# Study Guide: Fitting a Two-Helix Binder to a Phage Coat Protein

The target is a coat protein from Leviviricetes, a class of RNA bacteriophages whose coat proteins assemble into the viral shell.

Target sequence: MAYTLTDPISITIDGVAHSLKRVNQDAYGSEYLDRSTSALYEVRMKIRHTKEASKIGQIRMDRHNVELTKTVYGSGINPDVVTQAYIVIRNGYNAPTADTQKLSSGLVAALTADNLTGVINWQN

The starting design is a 93-residue minibinder: two helices joined by a flexible linker rich in glycine and serine. Both helices are crowded with charged and polar residues, with greasy ones scattered between them.

Starting design: HHHDDDDDDEADLAQEAQQLQQAFQDLQQLQRAAQQAQNNATSNSSGGGAASQAGQALQDQADQLMNQFFDQVDARRARHRRLLRRLRRRRSQ

Folding the sequences together gives this model.
């Protein structure tokens, strides 16, 4: 299986492209950072994988967390403002990759700008 | 004049943030210009070793200046956190 994550990874926020460069990596995760778009904020993406503990009679699960964080640096009496969005994908350790990918893609596609705005405003 | 007043620190930090943002934009323009000059030298090169080395040196200098700039950003953020801690202590008294 070819490695498909890029370095840098490009993420567009509010029409502005951000180039997140990989700044840390180990066997279970990575961290990407953009400080090159503005002196006043940074954008960070963390990817983390975990083998979840399992109970007897349960399929062992893998957990994948992809987290995007924007930190607007504080000024004056105002502290840093941190905004985060992330997804968590859980799959059985032997689940076909394609099945997990298709479910995950369905969720991402459903989270349109209007739906995200609704969720942020407590719609359910 | 040298009062450690929270209002003076707050105004200094706001002015510094504006100056840092302008310096950042200027450094980004320098980096873009250095990259364009290197791209042009590479495109036209039939003997481009010296031109390519000079382009790389300019790019390295721009990168070093940007690293020094982010040290200043980090220093500003540390001073800001100290200001916020002082404000919280004054309110708790």
């Amino acid at each position: 299986m070819a490695y498909t994550l890029t370095d840098p990874i490009s993420i567009t926020i509010d029409g502005v492209a951000h180039s997140l460069k990989r700044v840390n990596q180990d066997a279970y995760g990575s961290e990407y950072l953009d400080r090159s778009t503005s002196a006043l904020y940074e954008v960070r993406m963390k990817i983390r994988h975990t083998k979840e503990a399992s109970k007897i009679g349960q399929i062992r699960m893998d957990r994948h967390n992809v987290e995007l964080t924007k930190t607007v640096y504080g000024s004056g009496i105002n502290p840093d403002v941190v905004t985060q969005a992330y997804i968590v994908i859980r799959n059985g350790y032997n689940a076909p990759t394609a099945d997990t990918q298709k479910l995950s893609s369905g969720l991402v596609a459903a989270l349109t700008a209007d739906n995200l705005t609704g969720v942020i405003n407590w719609q359910n | 004049h040298h009062h450690d007043d929270d209002d003076d620190d707050e105004a200094d930090l706001a002015q510094e943030a504006q100056q840092l943002q302008q310096a950042f934009q200027d450094l980004q323009q320098l980096q873009r210009a250095a990259q364009q000059a290197q791209n042009n030298a590479t495109s036209n090169s039939s003997g481009g070793g010296a031109a390519s080395q000079a382009g790389q040196a300019l790019q390295d200098q721009a990168d070093q200046l940007m690293n020094q700039f982010f040290d200043q950003v980090d220093a500003r953020r540390a001073r800001h956190r100290r200001l916020l801690r002082r404000l919280r202590r004054r309110r708790s008294q």

Every structure and every binding outcome below is the output of a prediction model, not a laboratory measurement. For the starting design, the model finds no placement on the target that can be trusted, so its contacts cannot be listed. Each step edits the best design so far, and an edit is kept only if the predicted result improves.

## Step 1. Positions 10, 20 and 24

Problem: Three edits fall on helix 1: E to N at position 10, L to R at position 20 and F to Q at position 24. Are they predicted to hurt the binder's binding?

Solution: Yes, they are predicted to hurt it, and the starting design stays the best so far. Neither version has a trustworthy pose, so no contact explains the drop. Two greasy side chains give way to a charged one and a polar one, which may cost the binder useful hydrophobic surface, but the three edits cannot be separated.

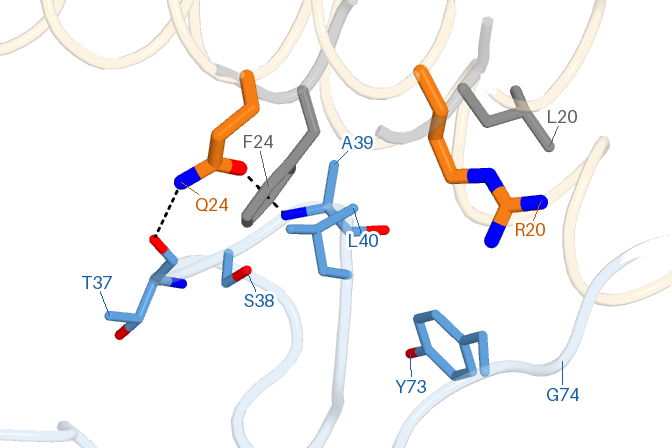
F to Q at position 24 and L to R at position 20, with the old binder laid onto the new pose: old side chains gray, new ones orange, and target residues T37, S38, A39, L40, Y73 and G74 blue. In every panel, a dashed line is a polar contact in that particular model; the text goes by what most predictions agree on, which may be fewer bonds.

## Step 2. Positions 10 and 74

Problem: On helix 1, E becomes L at position 10; on helix 2, D becomes W at position 74. Would this variant be expected to weaken the binder's grip on the target?

Solution: Yes, the predicted grip is weaker, and both edits are dropped. Again there is no reliable pose before or after. Both edits replace an acidic side chain with a greasy one, so lost negative charge is a possible cause, though not one the contacts can confirm.

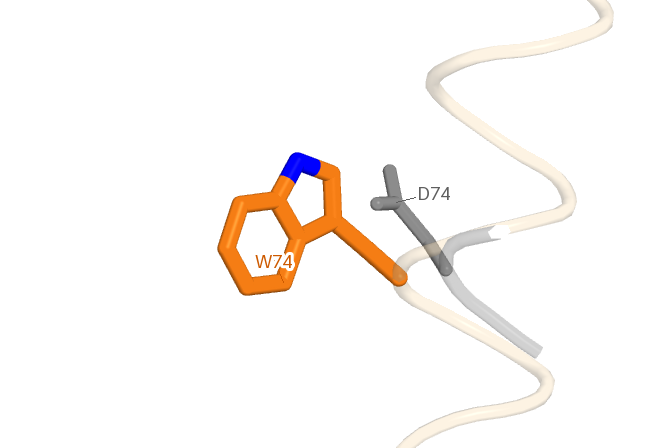
D to W at position 74, with the old binder laid onto the new pose; no target residue is close enough to be drawn.

## Step 3. Position 10

Problem: Position 10 on helix 1 is edited alone, E to Q. If we swap it in, is the binder predicted to hold the target any differently?

Solution: Not really; the prediction is about the same, and E10 stays. Q is close to E in size and still polar, but uncharged. That suggests the charge at this position matters little here, although neither version has a pose firm enough to show contacts.

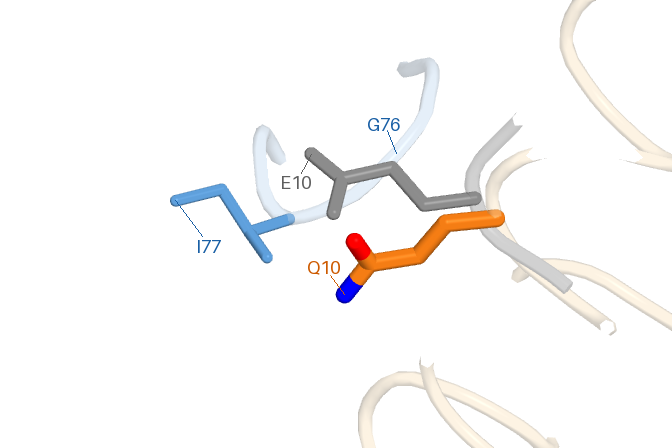
E to Q at position 10, with target residues G76 and I77.

## Step 4. Position 77

Problem: On helix 2, R becomes Q at position 77. Is this edit predicted to hurt binding?

Solution: Yes, it is predicted to hurt binding, and R77 stays. The edit stands alone, so the drop belongs to it. Q is polar but lacks arginine's positive charge, which is the likeliest loss. With no dependable pose on either side, the partner of that charge cannot yet be named.

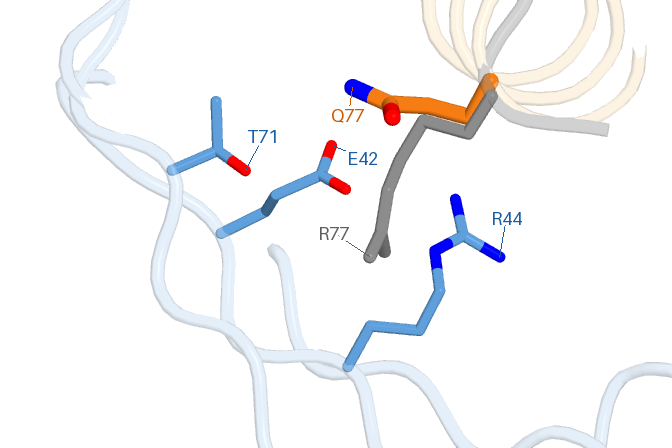
R to Q at position 77, with the old binder laid onto the new pose and target residues E42, R44 and T71.

## Step 5. Position 17

Problem: On helix 1, A becomes S at position 17. Would this variant be expected to loosen the binder's grip?

Solution: No, the predicted grip holds steady, and A17 stays. One small side chain replaces another, adding only a hydroxyl group, so a small effect is unsurprising. There are still no reliable contacts to compare.

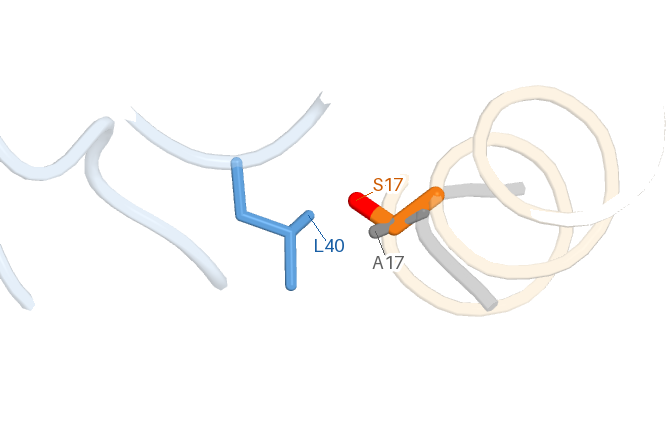
A to S at position 17, with target residue L40.

## Step 6. Position 70

Problem: On helix 2, F becomes L at position 70. If we swap it in, is the binder predicted to hold the target any differently?

Solution: Yes, it is predicted to hold on better, and L70 is carried forward. The model now settles on a trustworthy pose, in which the binder's L70 lies against the target's R35. Leucine is greasy like phenylalanine but smaller, so it may simply fit better here. F70 had no dependable pose to compare, so that remains a guess.

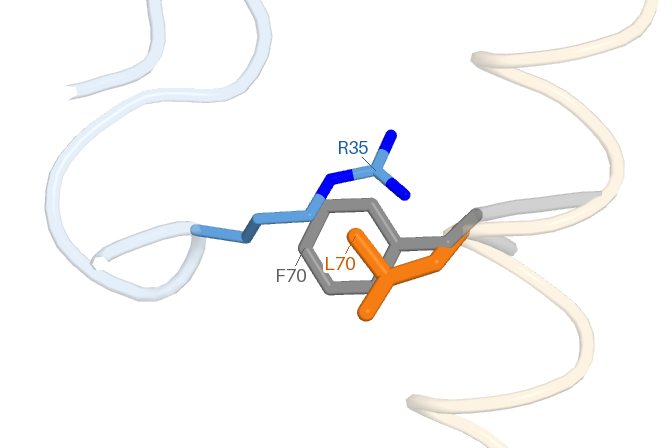
F to L at position 70, with target residue R35.

## Step 7. Position 66

Problem: On helix 2, M becomes L at position 66. In the best design so far, M66 has no steady contact with the target. Is the edit predicted to hurt binding?

Solution: Yes, it is predicted to hurt binding, so M66 stays. L66 gains only a glancing touch on the target's S36, while the binder's F24, on helix 1, loses its packing against the target's A39. The contacts show that trade, but not why so similar a side chain causes it.

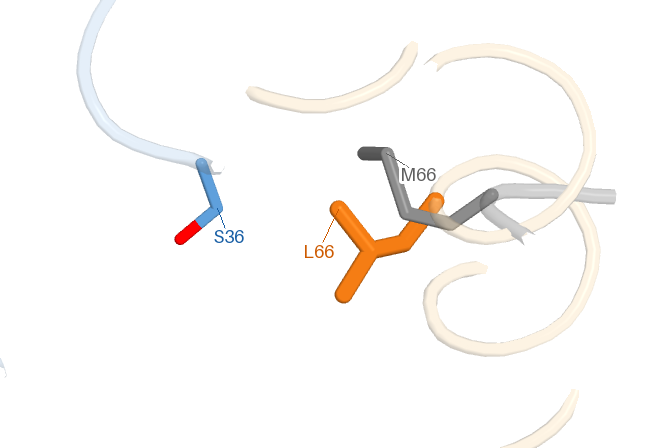
M to L at position 66, with target residue S36.

## Step 8. Position 77 again

Problem: With a pose in hand, R77's role is visible: it forms salt bridges with the target's E42 and D80 and packs against the target's Y73. The edit is R to I at position 77. Would this variant be expected to weaken the grip?

Solution: Yes, and by a wide margin; the edit is rejected. The confident pose disappears along with all of R77's contacts. Isoleucine is greasy and uncharged, so it cannot pair with two acidic target residues. The earlier loss with Q fits the same explanation.

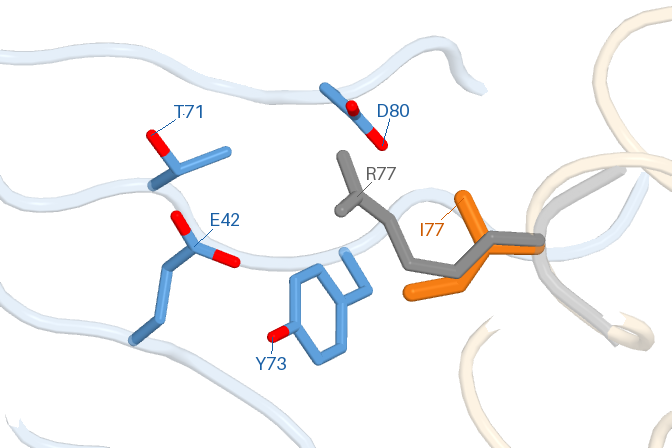
R to I at position 77, with the variant laid onto the earlier design's pose and target residues E42, T71, Y73 and D80.

## Step 9. Positions 10, 77 and 87

Problem: Three edits arrive together: E to A at position 10 on helix 1, then R to H at position 77 and L to M at position 87 on helix 2. Before the change, E10 and L87 each just graze the target's I77. If we swap in all three, is the binder predicted to hold on any differently?

Solution: Yes, it is predicted to lose hold badly, and none of the edits is kept. The reliable pose is gone. Histidine is mostly uncharged at neutral pH, so the lost salt bridges of R77 are the natural suspect, but the other two edits are not cleared by this test.

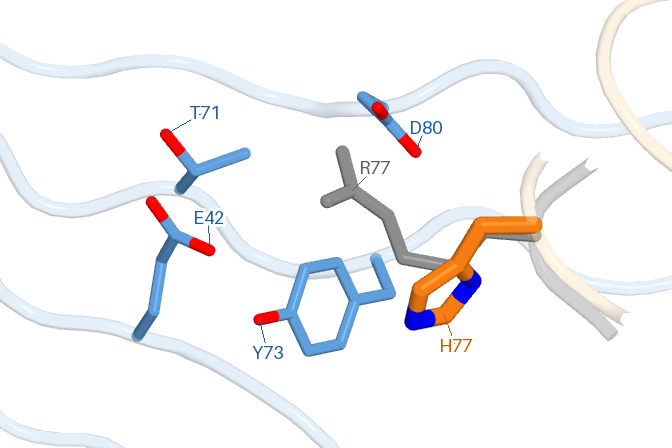
R to H at position 77, with target residues E42, T71, Y73 and D80.

## Step 10. Positions 24 and 77

Problem: F becomes Y at position 24 on helix 1, and R becomes Y at position 77 on helix 2. F24 packs along the target's S36, T37, S38 and A39. Is the pair predicted to hurt binding?

Solution: Yes, it is predicted to hurt binding severely, and both edits are discarded. No trustworthy pose survives. Tyrosine at position 77 carries no positive charge for the target's E42 and D80, which probably contributes. The effect of Y at position 24 cannot be told from this pair.

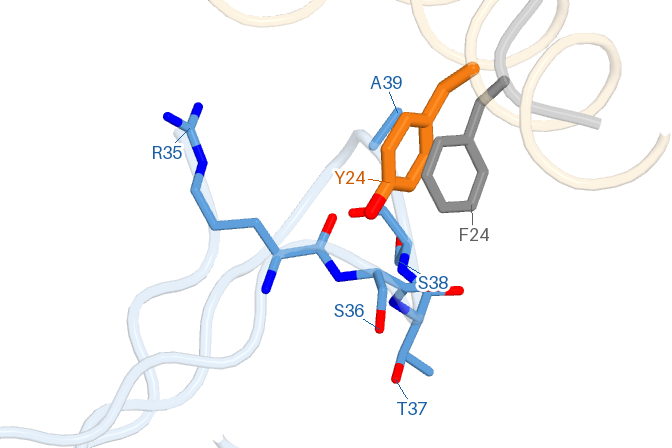
F to Y at position 24, with the variant laid onto the earlier design's pose and target residues R35, S36, T37, S38 and A39.

## Step 11. Positions 17, 64 and 76

Problem: A becomes F at position 17 on helix 1; on helix 2, Q becomes R at position 64 and R becomes Y at position 76. A17 only brushes the target's L40, Q64 has no steady contact, and R76's side chain hydrogen-bonds to the backbone of the target's G74. Would this variant be expected to weaken the grip?

Solution: No, it is predicted to improve it, and all three edits are carried forward. F17 now packs on the target's L40 and S75. Y76 keeps the bond to G74's backbone, and R64 still makes no steady contact. Elsewhere, M66 packs on the target's S36, and L70's backbone hydrogen-bonds to R35. The larger greasy surface of F17 is a plausible source of the gain, but the edits were not tested apart.

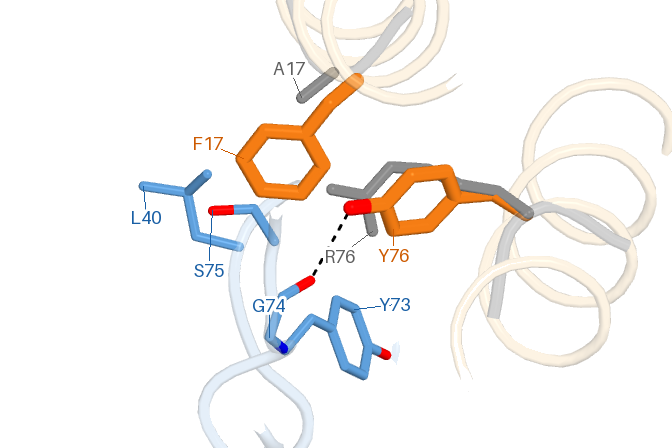
A to F at position 17 and R to Y at position 76, with target residues L40, Y73, G74 and S75.

## Step 12. Position 83

Problem: On helix 2, L becomes F at position 83, where L83 has no steady contact with the target. If we swap it in, is the binder predicted to hold on any differently?

Solution: Yes, it is predicted to hold on better, and F83 is carried forward. F83 itself makes only a light touch on the target's G76, while its neighbor L87 now packs on the target's I77. The bulkier aromatic side chain may favor a closer fit in this greasy patch.

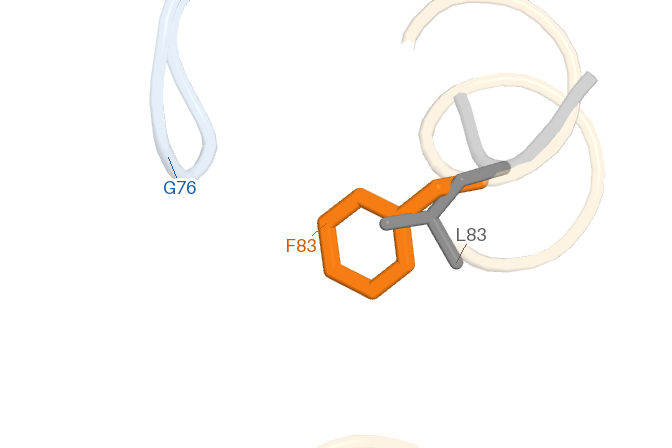
L to F at position 83, with target residue G76.

## Step 13. Positions 76 and 80

Problem: Both edits are on helix 2: Y to E at position 76 and H to Y at position 80. Y76 bonds to the backbone of the target's G74. H80 packs on the target's G74 and S75, and its side chain hydrogen-bonds to the backbone of G76 and N78. Is the pair predicted to hurt binding?

Solution: Yes, it is predicted to hurt binding severely, so Y76 and H80 stay. The confident pose vanishes, and the contacts of both residues go with it. H80 has more contacts to lose, but the pair does not show which edit does the damage.

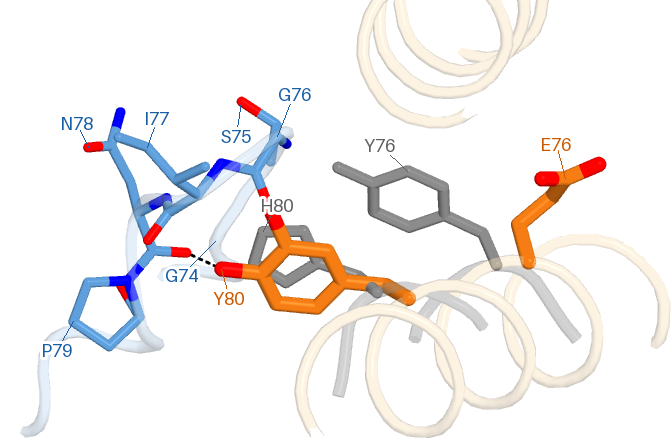
H to Y at position 80 and Y to E at position 76, with target residues G74, S75, G76, I77, N78 and P79.

## Step 14. Positions 3 and 24

Problem: H becomes D at position 3, in the loop before helix 1, and F becomes N at position 24. H3 has no steady contact; F24 still packs along the target's S36 to A39. Would this variant be expected to weaken the grip?

Solution: No, the predicted grip is about the same, and the best design so far keeps H3 and F24. N24 swaps greasy packing for polar contacts: hydrogen bonds to the target's S38 and to the backbone of A39, plus packing on L40. L27 and Q31 gain contacts with the target's S38 and S36, while F69 loses A39. Gains and losses seem to balance.

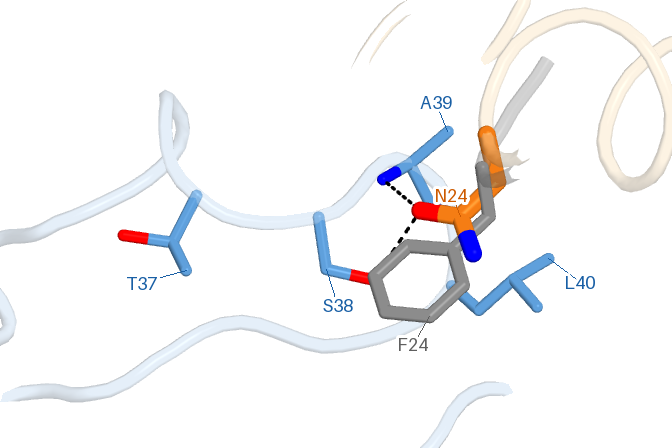
F to N at position 24, with the old binder laid onto the new pose and target residues T37, S38, A39 and L40.

## Step 15. Positions 70, 74 and 80

Problem: Three edits fall on helix 2: L to D at position 70, D to Q at position 74 and H to W at position 80. L70 packs on the target's R35 and bonds to it through its backbone; D74 forms a salt bridge with the same R35; H80 holds the loop from G74 to N78. If we swap in all three, is the binder predicted to hold on any differently?

Solution: Yes, it is predicted to lose hold badly, and all three edits are rejected. No reliable pose remains. Q74 is uncharged and cannot replace the salt bridge to R35, which is one likely cost among several that cannot be separated.

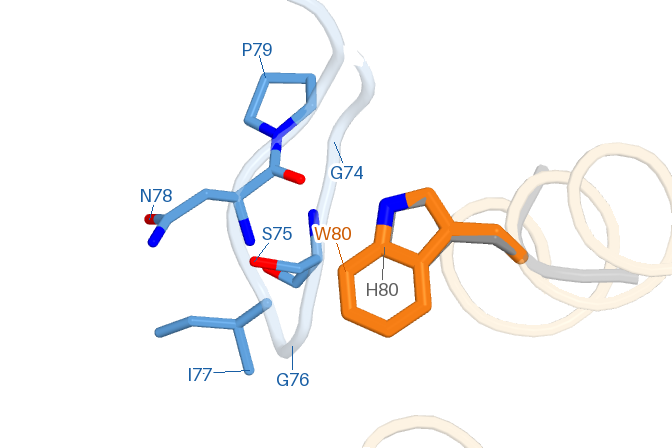
H to W at position 80, with the variant laid onto the earlier design's pose and target residues G74, S75, G76, I77, N78 and P79.

## Step 16. Positions 10 and 14

Problem: On helix 1, E becomes A at position 10 and A becomes I at position 14. E10 grazes the target's G76 and I77; A14 has no steady contact. Is the pair predicted to hurt binding?

Solution: No, it is predicted to help, and both edits are carried forward. A10 and I14 both pack on the target's G76. F17 also reaches the target's Y73, and F83 now packs on I77. Replacing a charged side chain and adding a larger greasy one probably suits this patch, though the credit is shared.

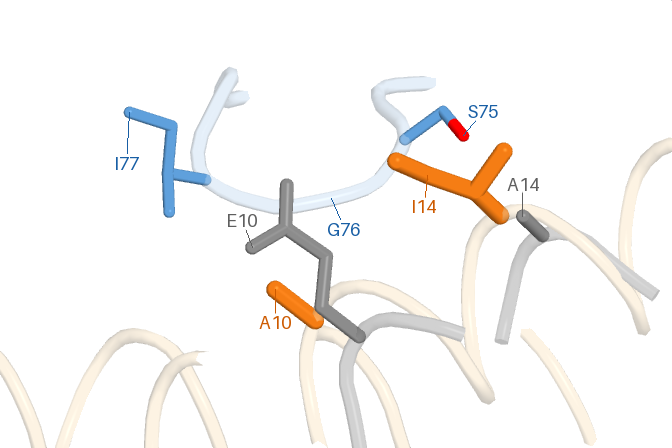
E to A at position 10 and A to I at position 14, with target residues S75, G76 and I77.

## Step 17. Positions 3, 24 and 31

Problem: H to D at position 3 and F to N at position 24 return, joined by Q to R at position 31 on helix 1. H3 and Q31 have no steady contact, and F24 packs on the target's S36 to A39. Would this variant be expected to weaken the grip?

Solution: Yes, the predicted grip is weaker, and the edits are dropped. N24 hydrogen-bonds to the backbone of the target's S36 and packs on S38 and A39, but loses T37. R31 merely grazes S36. Less greasy contact from position 24 may matter, yet both R31 and the changed background differ from step 14, so the cause stays open.

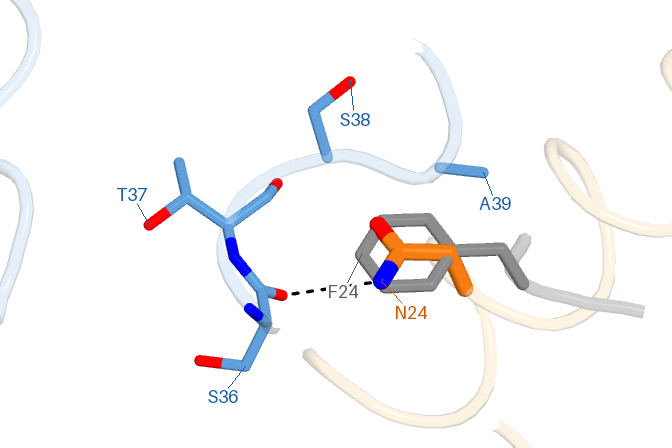
F to N at position 24, with target residues S36, T37, S38 and A39.

## The overall best

The design from step 16 finishes as the best, predicted to bind far better than the starting design and with a confident pose.

Final design: HHHDDDDDDAADLIQEFQQLQQAFQDLQQLQRAAQQAQNNATSNSSGGGAASQAGQALQDQADRLMNQFLDQVDAYRARHRRFLRRLRRRRSQ

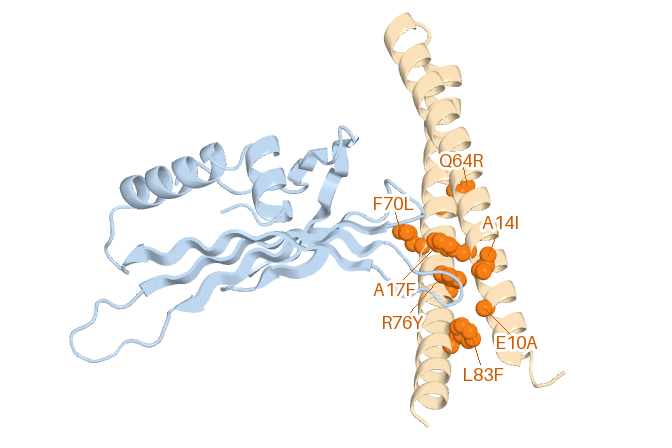
The whole final complex, with the target pale blue, the binder pale orange, and the side chains that differ from the start shown as orange spheres.

## What this target wants from a binder

The predictions favor a positive charge at position 77, facing the target's E42 and D80. This is the firmest lesson: Q and I each fail alone there, and H and Y fail in company. An acid at position 74, paired with the target's R35, also looks valuable, though W and Q were tried there only alongside other edits.

Around the target's G76 and I77, the predictions favor greasy side chains: F83, which helps on its own, with A10 and I14, which help as a pair. L84 and L87 pack here too. F17 extends this surface to the target's L40, Y73 and S75, but it arrived with two other edits.

Near the target's R35 to A39, L70 improves on F, and M66 is preferred to L. F24 is a reasonable choice rather than a strict need, since N roughly matches it once and appears in a losing set once.

For the loop from G74 to N78, H80 is worth keeping; Y and W appear only in failed combinations. Position 76 accommodates R or Y, both of which bond to G74's backbone, while E is doubtful.

Above all, the predictions advise against giving up the charge at position 77, and suggest caution in changing several contact residues at once.